Q: The target is a signal transduction histidine kinase dimerisation/phosphoacceptor domain-containing protein from Blastopirellula.

Target sequence: MTADNGATSADAAARKEQLRQLGHDIKSYLGVVTMGFQALDGAKGDPEEFAELFGIIQEDGIKPLKQTVLDMVKLACEEE

Starting minibinder: HDREKEERARVLALEKEELANQVNQFLEQLMEAQRQLSSVKFDPENQDSLEQLKEAYASLAEQLERLADKFIEEFDRKERRRKRRQ

Modelled complex:
Amino acid sequence: MTADNGATSADAAARKEQLRQLGHDIKSYLGVVTMGFQALDGAKGDPEEFAELFGIIQEDGIKPLKQTVLDMVKLACEEE
Amino acid sequence: HDREKEERARVLALEKEELANQVNQFLEQLMEAQRQLSSVKFDPENQDSLEQLKEAYASLAEQLERLADKFIEEFDRKERRRKRRQ
Repeated sequence: MTADNGATSADAAARKEQLRQLGHDIKSYLGVVTMGFQALDGAKGDPEEFAELFGIIQEDGIKPLKQTVLDMVKLACEEE
Repeated sequence: HDREKEERARVLALEKEELANQVNQFLEQLMEAQRQLSSVKFDPENQDSLEQLKEAYASLAEQLERLADKFIEEFDRKERRRKRRQ
């Protein structure tokens, strides 16, 4: 039942699926950033809500986006 | 046989380096945009600055999305070529 540790066609398929998942995550985090900036229009008269939304955009969108892009490059540039 | 393998490995190394350079350029743009966002002062009247940030992030998001799609497409194409040769 347990897969072996050797390099196989299953390893290549797993890496392809990891790259696909990372690409999906990038698009999801970009969505958070986009929707966050749209929400800022609704908060422009409330400085505390404005600051909170900025924090969400940075912590839940931009930071994870940067890490996901780095992970994707690292995975894609690894030699099989 | 062995010569073709070496040529293919060389081409793959160049493609990986070029892709890494493109991603590094996008990361630098994203980091610059993050610095600009962090420097935005909380000013409810700062609508023009907010609009400029929205445009900058939309442009970066579009470029990163194309990069991700291209990267996934390149990987998928390489895997199809490997299967056909086996």

A: All the structures and binding outcomes here are computed, and none has been measured.

Q: Round one puts phenylalanine in place of the binder's Leu37, leucine in place of Glu65 and asparagine in place of Ile72. The old residues touch the target's Phe37 and Phe54, Lys27, and Arg20, respectively. Does this improve predicted binding, or is it a liability?

A: It's a predicted liability, so the starting design stays. No reliable pose emerges, leaving no contacts to show which swap is responsible.

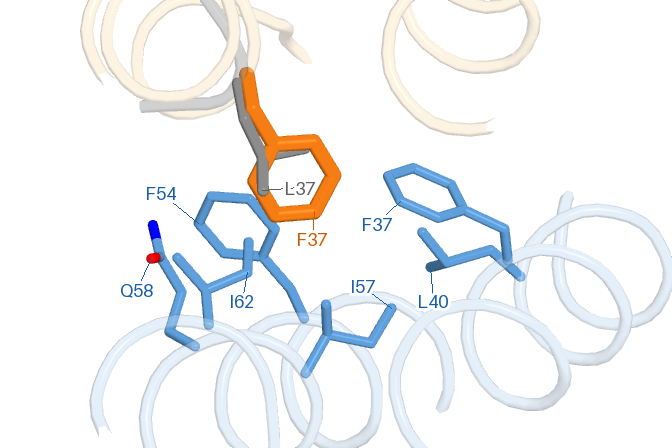
Phenylalanine in place of Leu37 near target Phe37 and Phe54, with the old side chain gray, the new one orange and target residues blue. Each close-up shows one of several predicted models, with close polar atoms joined by dashes; the description keeps to bonds found in a majority of the models.

Q: What would you expect from glutamine in place of Leu27, glutamate in place of Gln34 and tryptophan in place of Leu50? Leu27 rests on target Leu70, Gln34 grazes Ile62, and Leu50 meets Phe37.

A: Expect weaker binding, likely, and the swaps are dropped. The binder again cannot be placed with confidence, so the cause stays open.

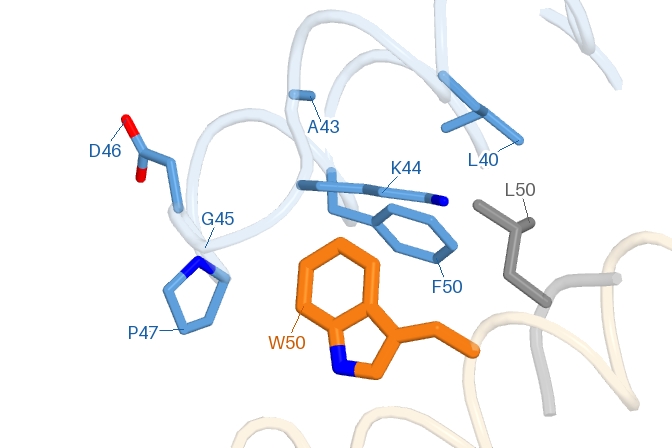
Tryptophan in place of Leu50, with target Leu40, Lys44 and Phe50.

Q: Next come arginine in place of Lys16, tryptophan in place of Tyr57 and valine in place of Ala68. Lys16 brushes target Ala76, Tyr57 lies against Val33, Phe37 and Ile62, and Ala68 touches Met72. Is predicted binding preserved?

A: Preserved and improved, making this the best design so far. Arg16 forms a salt bridge with target Glu80. Trp57 trades Ile62 for Leu30 and Leu65 and hydrogen-bonds to Thr34, while Val68 adds Gly23 and Ile26. The larger side chains probably fill this nonpolar face better.

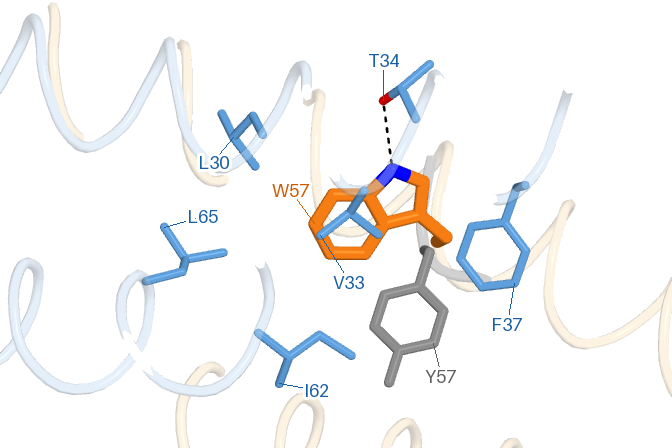
Tryptophan in place of Tyr57, with target Leu30, Val33, Thr34, Phe37 and Leu65.

Q: Now take phenylalanine in place of Leu30, isoleucine in place of Phe71, alanine in place of Phe75 and isoleucine in place of Lys83. Leu30 contacts target Ile62, Leu65 and Lys66; Phe71 contacts Met72 and Ala76; Phe75 covers Ala12, Arg15, Lys16 and Leu19; Lys83 has no lasting partner. Does this sacrifice predicted strength?

A: No, predicted strength improves, and all four are kept. The pose shifts, seating Phe30 among target Phe37, Phe54, Ile57, Gln58 and Ile62. Ile71 adds Leu19, Ala75 retains only Lys16, and Ile83 skims Ser9. Smaller residues at one end may let the binder settle its new ring into the hydrophobic cluster at the other.

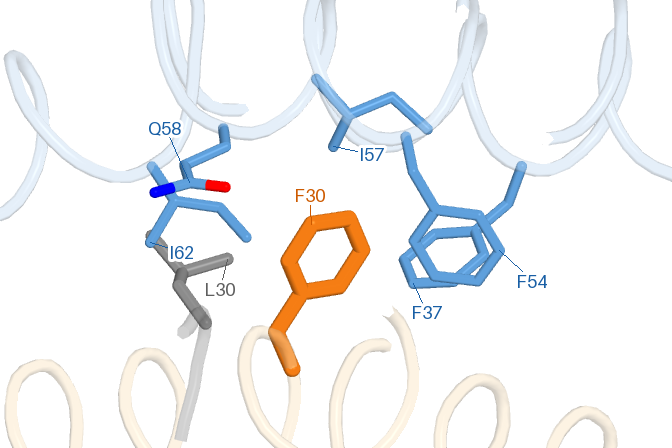
Phenylalanine in place of Leu30 among target Phe37, Phe54 and Ile62, with the old binder laid onto the new pose.

Q: Round five has alanine in place of Gln34, tyrosine in place of Phe42 and phenylalanine in place of Arg82. Gln34 touches target Phe54, Phe42 meets Lys44 and Phe50, and Arg82 grazes Ala7, Ala12 and Glu80. Improvement or liability?

A: Neither; it's predicted to be neutral and isn't adopted. Ala34 still touches target Phe54, Tyr42 loses its partners, and Phe82 lies against Ala7 and Ser9. Gains and losses may cancel.

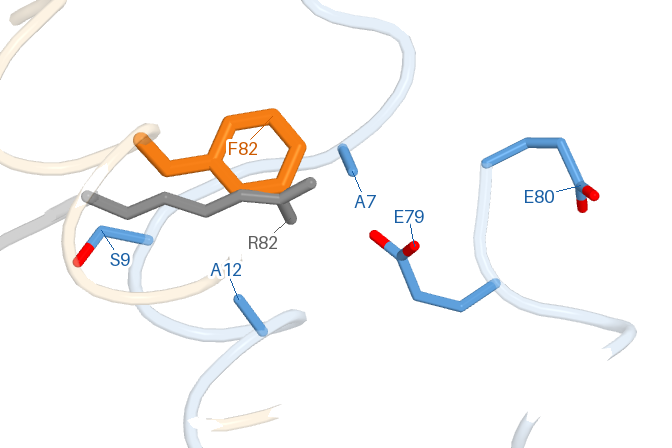
Phenylalanine in place of Arg82, with target Ala7, Ser9 and Ala12.

Q: What would you expect from methionine in place of Asn24, isoleucine in place of Phe30 and phenylalanine in place of Leu50? Asn24 hydrogen-bonds to target Lys66, Phe30 fills the cluster, and Leu50 touches Phe37 and Phe50.

A: Expect roughly unchanged binding, so nothing carries forward. Met24 touches target Lys66 without the hydrogen bond, and Ile30 only grazes Ile62. The new ring at 50 adds target Leu40, Asp41 and Lys44, perhaps offsetting those losses.

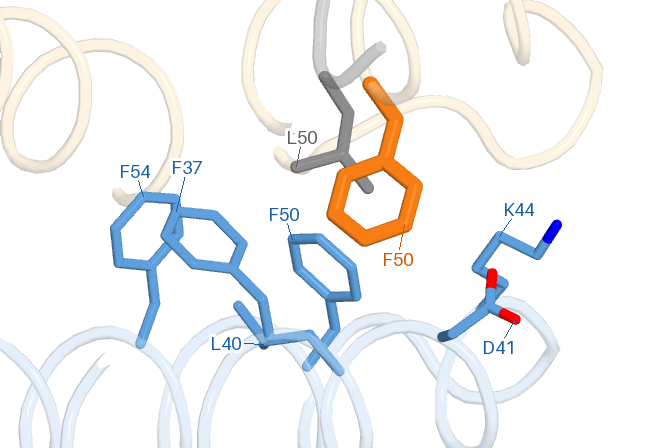
Phenylalanine in place of Leu50, with target Phe37, Leu40, Asp41, Lys44 and Phe50.

Q: Consider aspartate in place of Gln47, lysine in place of Glu51, asparagine in place of Lys54 and glutamate in place of Asp76. Gln47 brushes target Lys44, and Glu51 sits near the like-charged Asp41. Lys54 and Asp76 form salt bridges with Asp41 and Lys16, respectively. Is predicted binding preserved?

A: Yes, essentially preserved, and the best design so far stands. Asp47 and Lys51 make no stable contact, Asn54 loses the bridge, and Glu76 pairs with target Arg20 instead. Relieving a repulsion may balance losing an attraction.

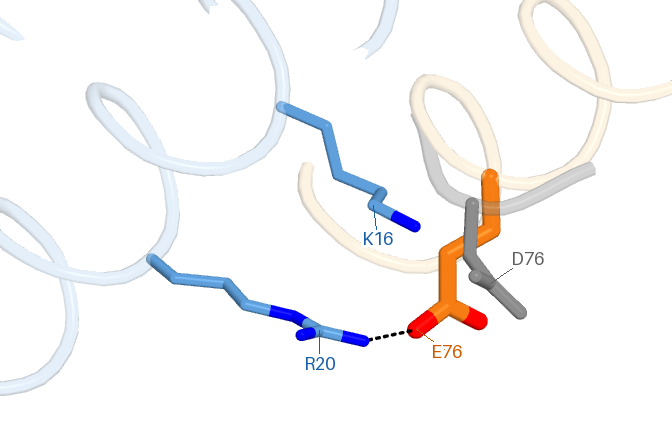
Glutamate in place of Asp76, with target Lys16 and Arg20.

Q: Then come tyrosine in place of Ala20, glutamate in place of Phe42 and isoleucine in place of Lys78. Ala20 skims target Val69 and Leu70, Phe42 meets Lys44 and Phe50, and Lys78 has no regular partner. Is predicted strength sacrificed?

A: Yes, it is, and the swaps are discarded. Tyr20 meets target Val73, while Glu42 and Ile78 find no partner. The pose shifts, and binder Arg16 leaves Val73 and Ala76. The bulky tyrosine may be nudging the helix aside.

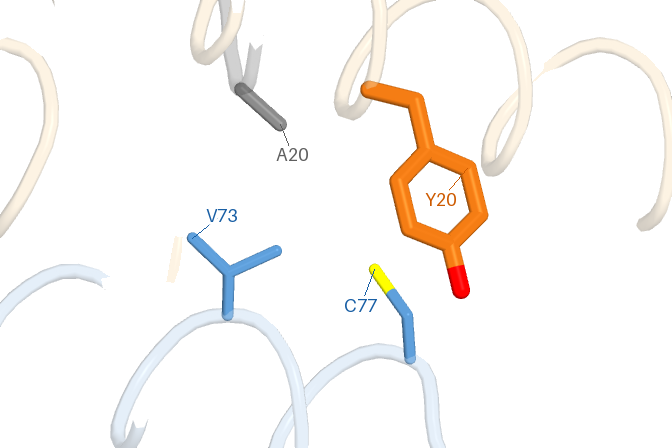
Tyrosine in place of Ala20 near target Val73 and Cys77, with the old binder laid onto the new pose.

Q: Round nine brings isoleucine in place of Ala13, aspartate in place of Val68 and serine in place of Ile72. Ala13 grazes target Cys77, Val68 sits on Gly23, Ile26 and Met72, and Ile72 on Arg20 and Met72. Do they help or hurt?

A: They're predicted to hurt and are left behind. Ile13 and Ser72 hold no contact. Asp68 gains a salt bridge to target Lys27, but binder Asp69 loses its own. Merely moving a bridge probably cannot repay the lost nonpolar packing.

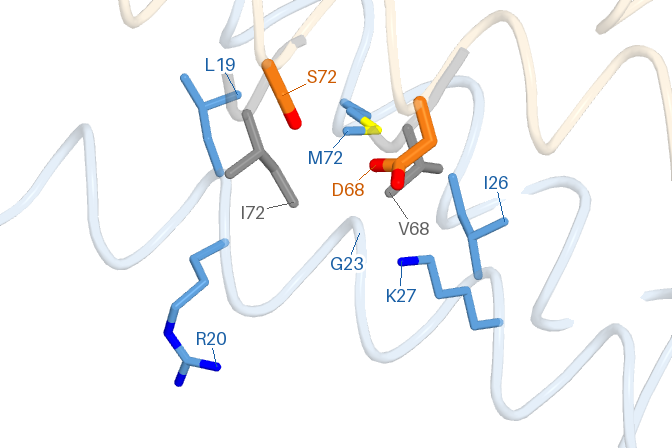
Aspartate in place of Val68 and serine in place of Ile72, with target Arg20, Ile26, Lys27 and Met72.

Q: What would you expect from alanine in place of Val23, leucine in place of Asn24, arginine in place of Leu50 and leucine in place of Ile71? Val23 touches target Leu65 and Lys66, Asn24 hydrogen-bonds to Lys66, Leu50 meets Phe37 and Phe50, and Ile71 meets Leu19, Met72 and Ala76.

A: Expect much weaker binding; none is kept. There is no trustworthy pose to interpret, though a charge at 50 may suit that largely hydrophobic patch poorly.

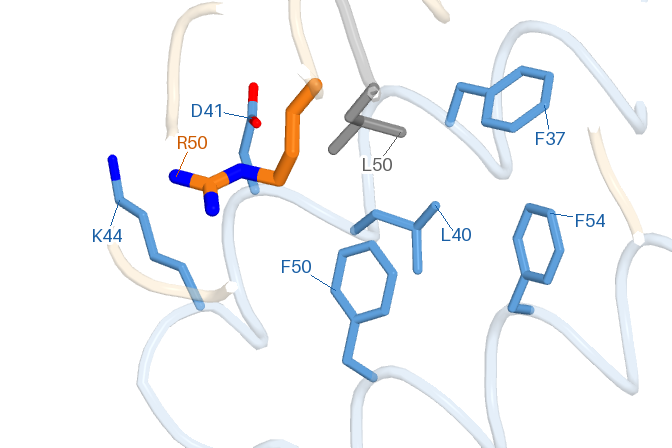
Arginine in place of Leu50, with target Phe37, Leu40, Asp41 and Phe50.

Q: Next are glutamate in place of Leu27, phenylalanine in place of Leu37 and tryptophan in place of Leu50. These leucines touch target Ile62, Phe50 and Phe54, and Phe37 and Phe50, respectively. Is predicted binding preserved?

A: Preserved and improved, so this becomes the best design so far. Glu27 hydrogen-bonds to target Gln58 and forms a salt bridge with Lys66. Binder Phe37 rests on target Phe50, while Trp50 spreads over Phe37, Leu40, Phe50 and Phe54 and hydrogen-bonds to Asp41. Both aromatic swaps appeared in earlier losing rounds, so their value may depend on the pose and accompanying swaps.

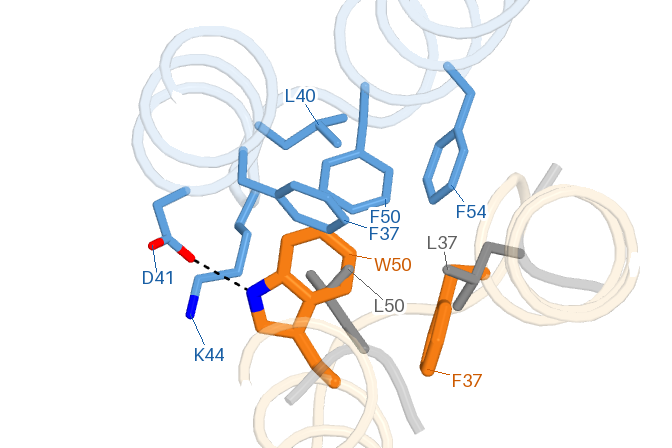
Tryptophan in place of Leu50 and phenylalanine in place of Leu37, with target Phe37, Asp41, Phe50 and Phe54.

Q: Now take methionine in place of Val23, leucine in place of both Phe30 and Gln34, and lysine in place of Asp69. Val23 touches target Lys66, Phe30 fills the cluster, Gln34 meets Phe54, and Asp69 pairs with Lys27. Does this cost predicted strength?

A: Yes, predicted strength falls, and the swaps are dropped. Met23 and Leu34 keep the same partners, but Leu30 retains only target Phe54 and Ile62, and Lys69 loses the salt bridge. Thinner packing and the reversed charge could both contribute.

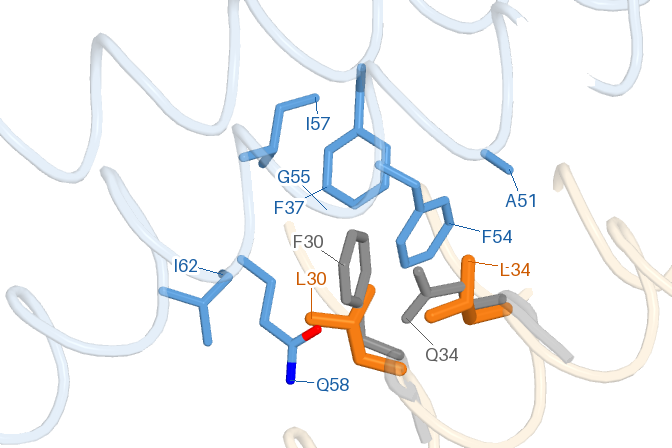
Leucine in place of Phe30 and Gln34, with target Phe37, Phe54 and Ile62.

Q: Round thirteen has tryptophan in place of Arg16, isoleucine in place of Phe30 and aspartate in place of Gln47. Arg16 touches target Val73, Phe30 occupies the cluster, and Gln47 hydrogen-bonds to Lys44. Improvement or liability?

A: A large predicted liability, so it isn't adopted. Trp16 reaches target Ile26, Val69, Met72 and Val73, while binder Leu64 and Val68 lose Val69 and Met72, suggesting crowding. Ile30 keeps only Phe37 and Phe54, and Asp47 loses the hydrogen bond. Those two swaps each appeared in neutral rounds, which casts suspicion on Trp16 without isolating it.

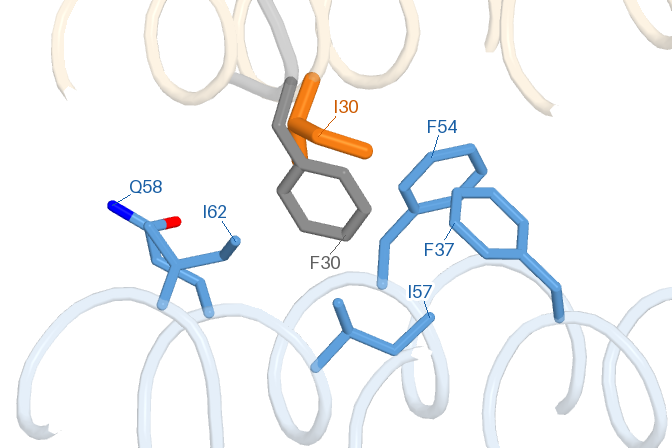
Isoleucine in place of Phe30, with target Phe37, Phe54, Ile57 and Ile62.

Q: What would you expect from glycine in place of Ala61, proline in place of Ile71 and asparagine in place of Arg85? Ala61 brushes target Leu30, Ile71 meets Leu19, Met72 and Ala76, and Arg85 has no lasting contact.

A: Expect far weaker binding, and these are discarded. Gly61 still brushes target Leu30 and Asn85 stays free, but Pro71 loses all its partners. Proline and glycine both tend to destabilize helices, which may compound the loss.

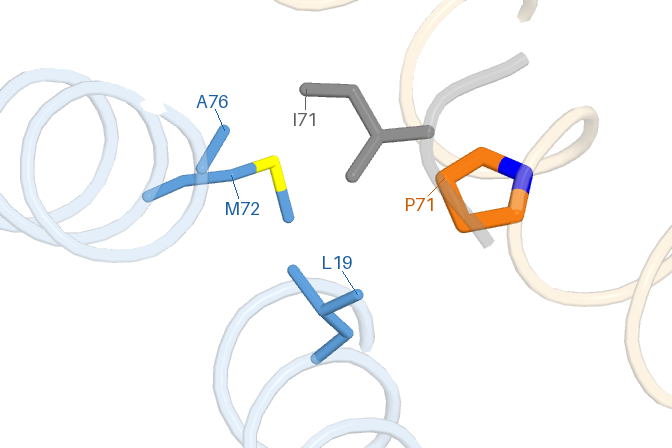
Proline in place of Ile71, with target Leu19, Met72 and Ala76.

Q: Consider glycine in place of Lys41, leucine in place of Glu79 and glutamine in place of Arg80. Only Glu79 has a regular partner, a salt bridge with target Lys16. Is predicted binding preserved?

A: Preserved and improved, and all three carry forward. Leu79 settles on target Ala12 and Ala13, whose small nonpolar side chains plausibly suit it, while binder Asp76 still pairs with Lys16. Gly41, in the loop, and Gln80 make no stable contact, so any contribution from them is unexplained.

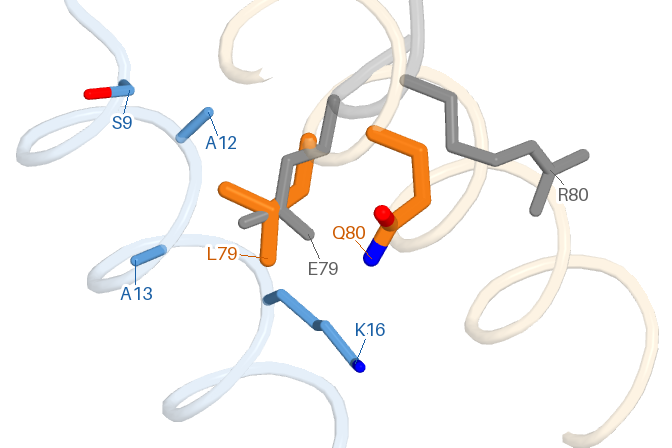
Leucine in place of Glu79 and glutamine in place of Arg80, with target Ala12, Ala13 and Lys16.

Q: Then come isoleucine in place of Gln34, phenylalanine in place of Glu74 and alanine in place of Arg82. Gln34 touches target Phe54, Glu74 is free, and Arg82 lies on Ala7 and Ser9, hydrogen-bonding to Ala7's backbone. Is predicted strength sacrificed?

A: Yes, it is, so the best design so far stays. The pose shifts: Ile34 moves to target Ile62 and Lys66, Phe74 finds no partner, and Ala82 touches Thr8 and Ser9 without the hydrogen bond. Binder Phe26 also leaves target Phe37, so the loss may be spread across the interface.

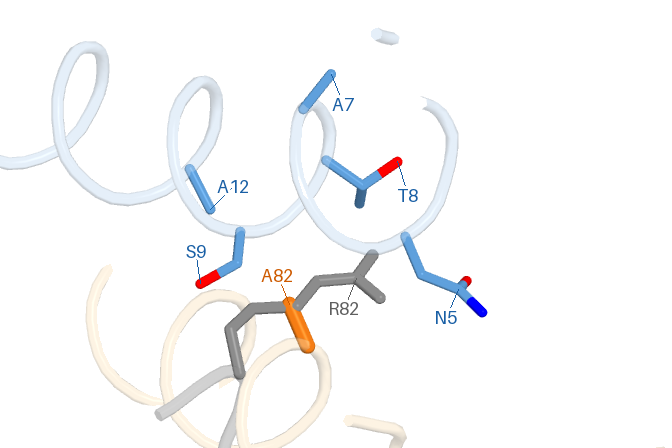
Alanine in place of Arg82, with target Ala7, Thr8 and Ser9.

Q: Round seventeen puts glutamate in place of binder Phe37, isoleucine in place of Phe42 and leucine in place of Val68. Phe37 touches target Phe50 and Phe54, Phe42 meets Lys44, and Val68 sits on Gly23, Ile26, Lys27 and Met72. Improvement or liability?

A: A large predicted liability, and none is kept. Glu37 loses target Phe54 and puts a charge against Phe50, probably a poor match. Ile42 loses its contact. Leu68 keeps the same partners, but binder Ile71 leaves Ala76, hinting at crowding.

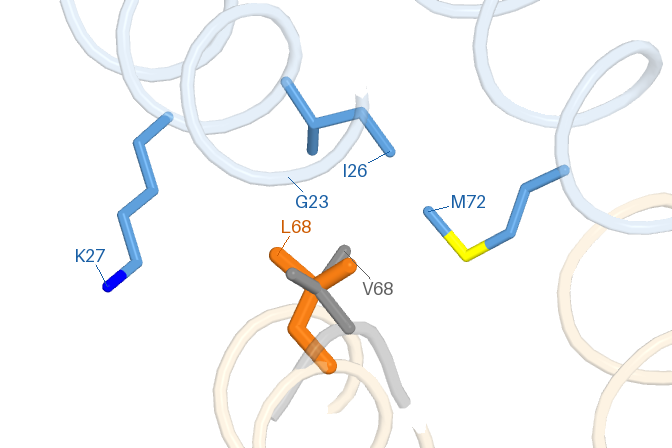
Leucine in place of Val68, with target Gly23, Ile26, Lys27 and Met72.

Q: Which design comes out best overall?

A: The one from round fifteen, which also carries the swaps from rounds three, four and eleven. It is predicted to bind far better than the start, with a confidently modelled interface.

Final sequence: HDREKEERARVLALEREELANQVNQFEEQFMEAQRQFSSVGFDPENQDSWEQLKEAWASLAEQLERLVDKIIEEADRKLQRRIRRQ

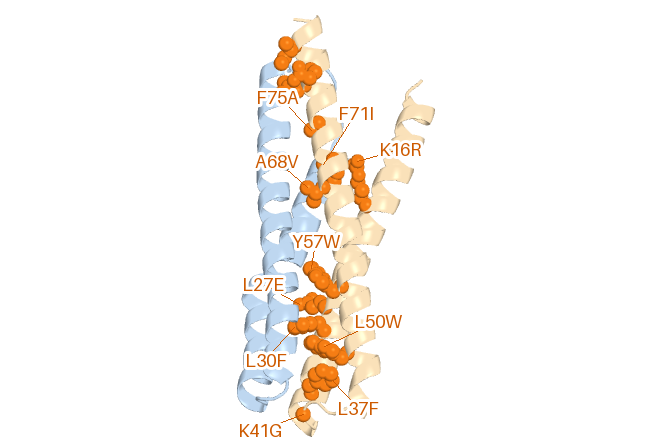
The whole final complex, with the target pale blue, the binder pale orange and side chains that differ from the start as orange spheres.

Q: What does this target want from a binder?

A: The predictions favor aromatic side chains at binder positions 30, 37, 50 and 57, around target Phe37, Phe50 and Phe54, with the tryptophans also hydrogen-bonding to Asp41 and Thr34. Further along, they favor aliphatic residues: Leu64, Val68, Ile71 and Ile72 across the stretch containing target Leu65, Ile26 and Met72, then a small Ala75, and Leu79 against the target's alanines. Complementary charges line the edges, with binder Glu27, Lys54, Asp69 and Asp76 pairing with target Lys66, Asp41, Lys27 and Lys16.

They disfavor designs with charges at 37, 50 or 68, small polar residues at 72, large aromatics at 16 or 20, or helix breakers at 61 and 71. Because the swaps come in groups, these preferences are inferences from combinations.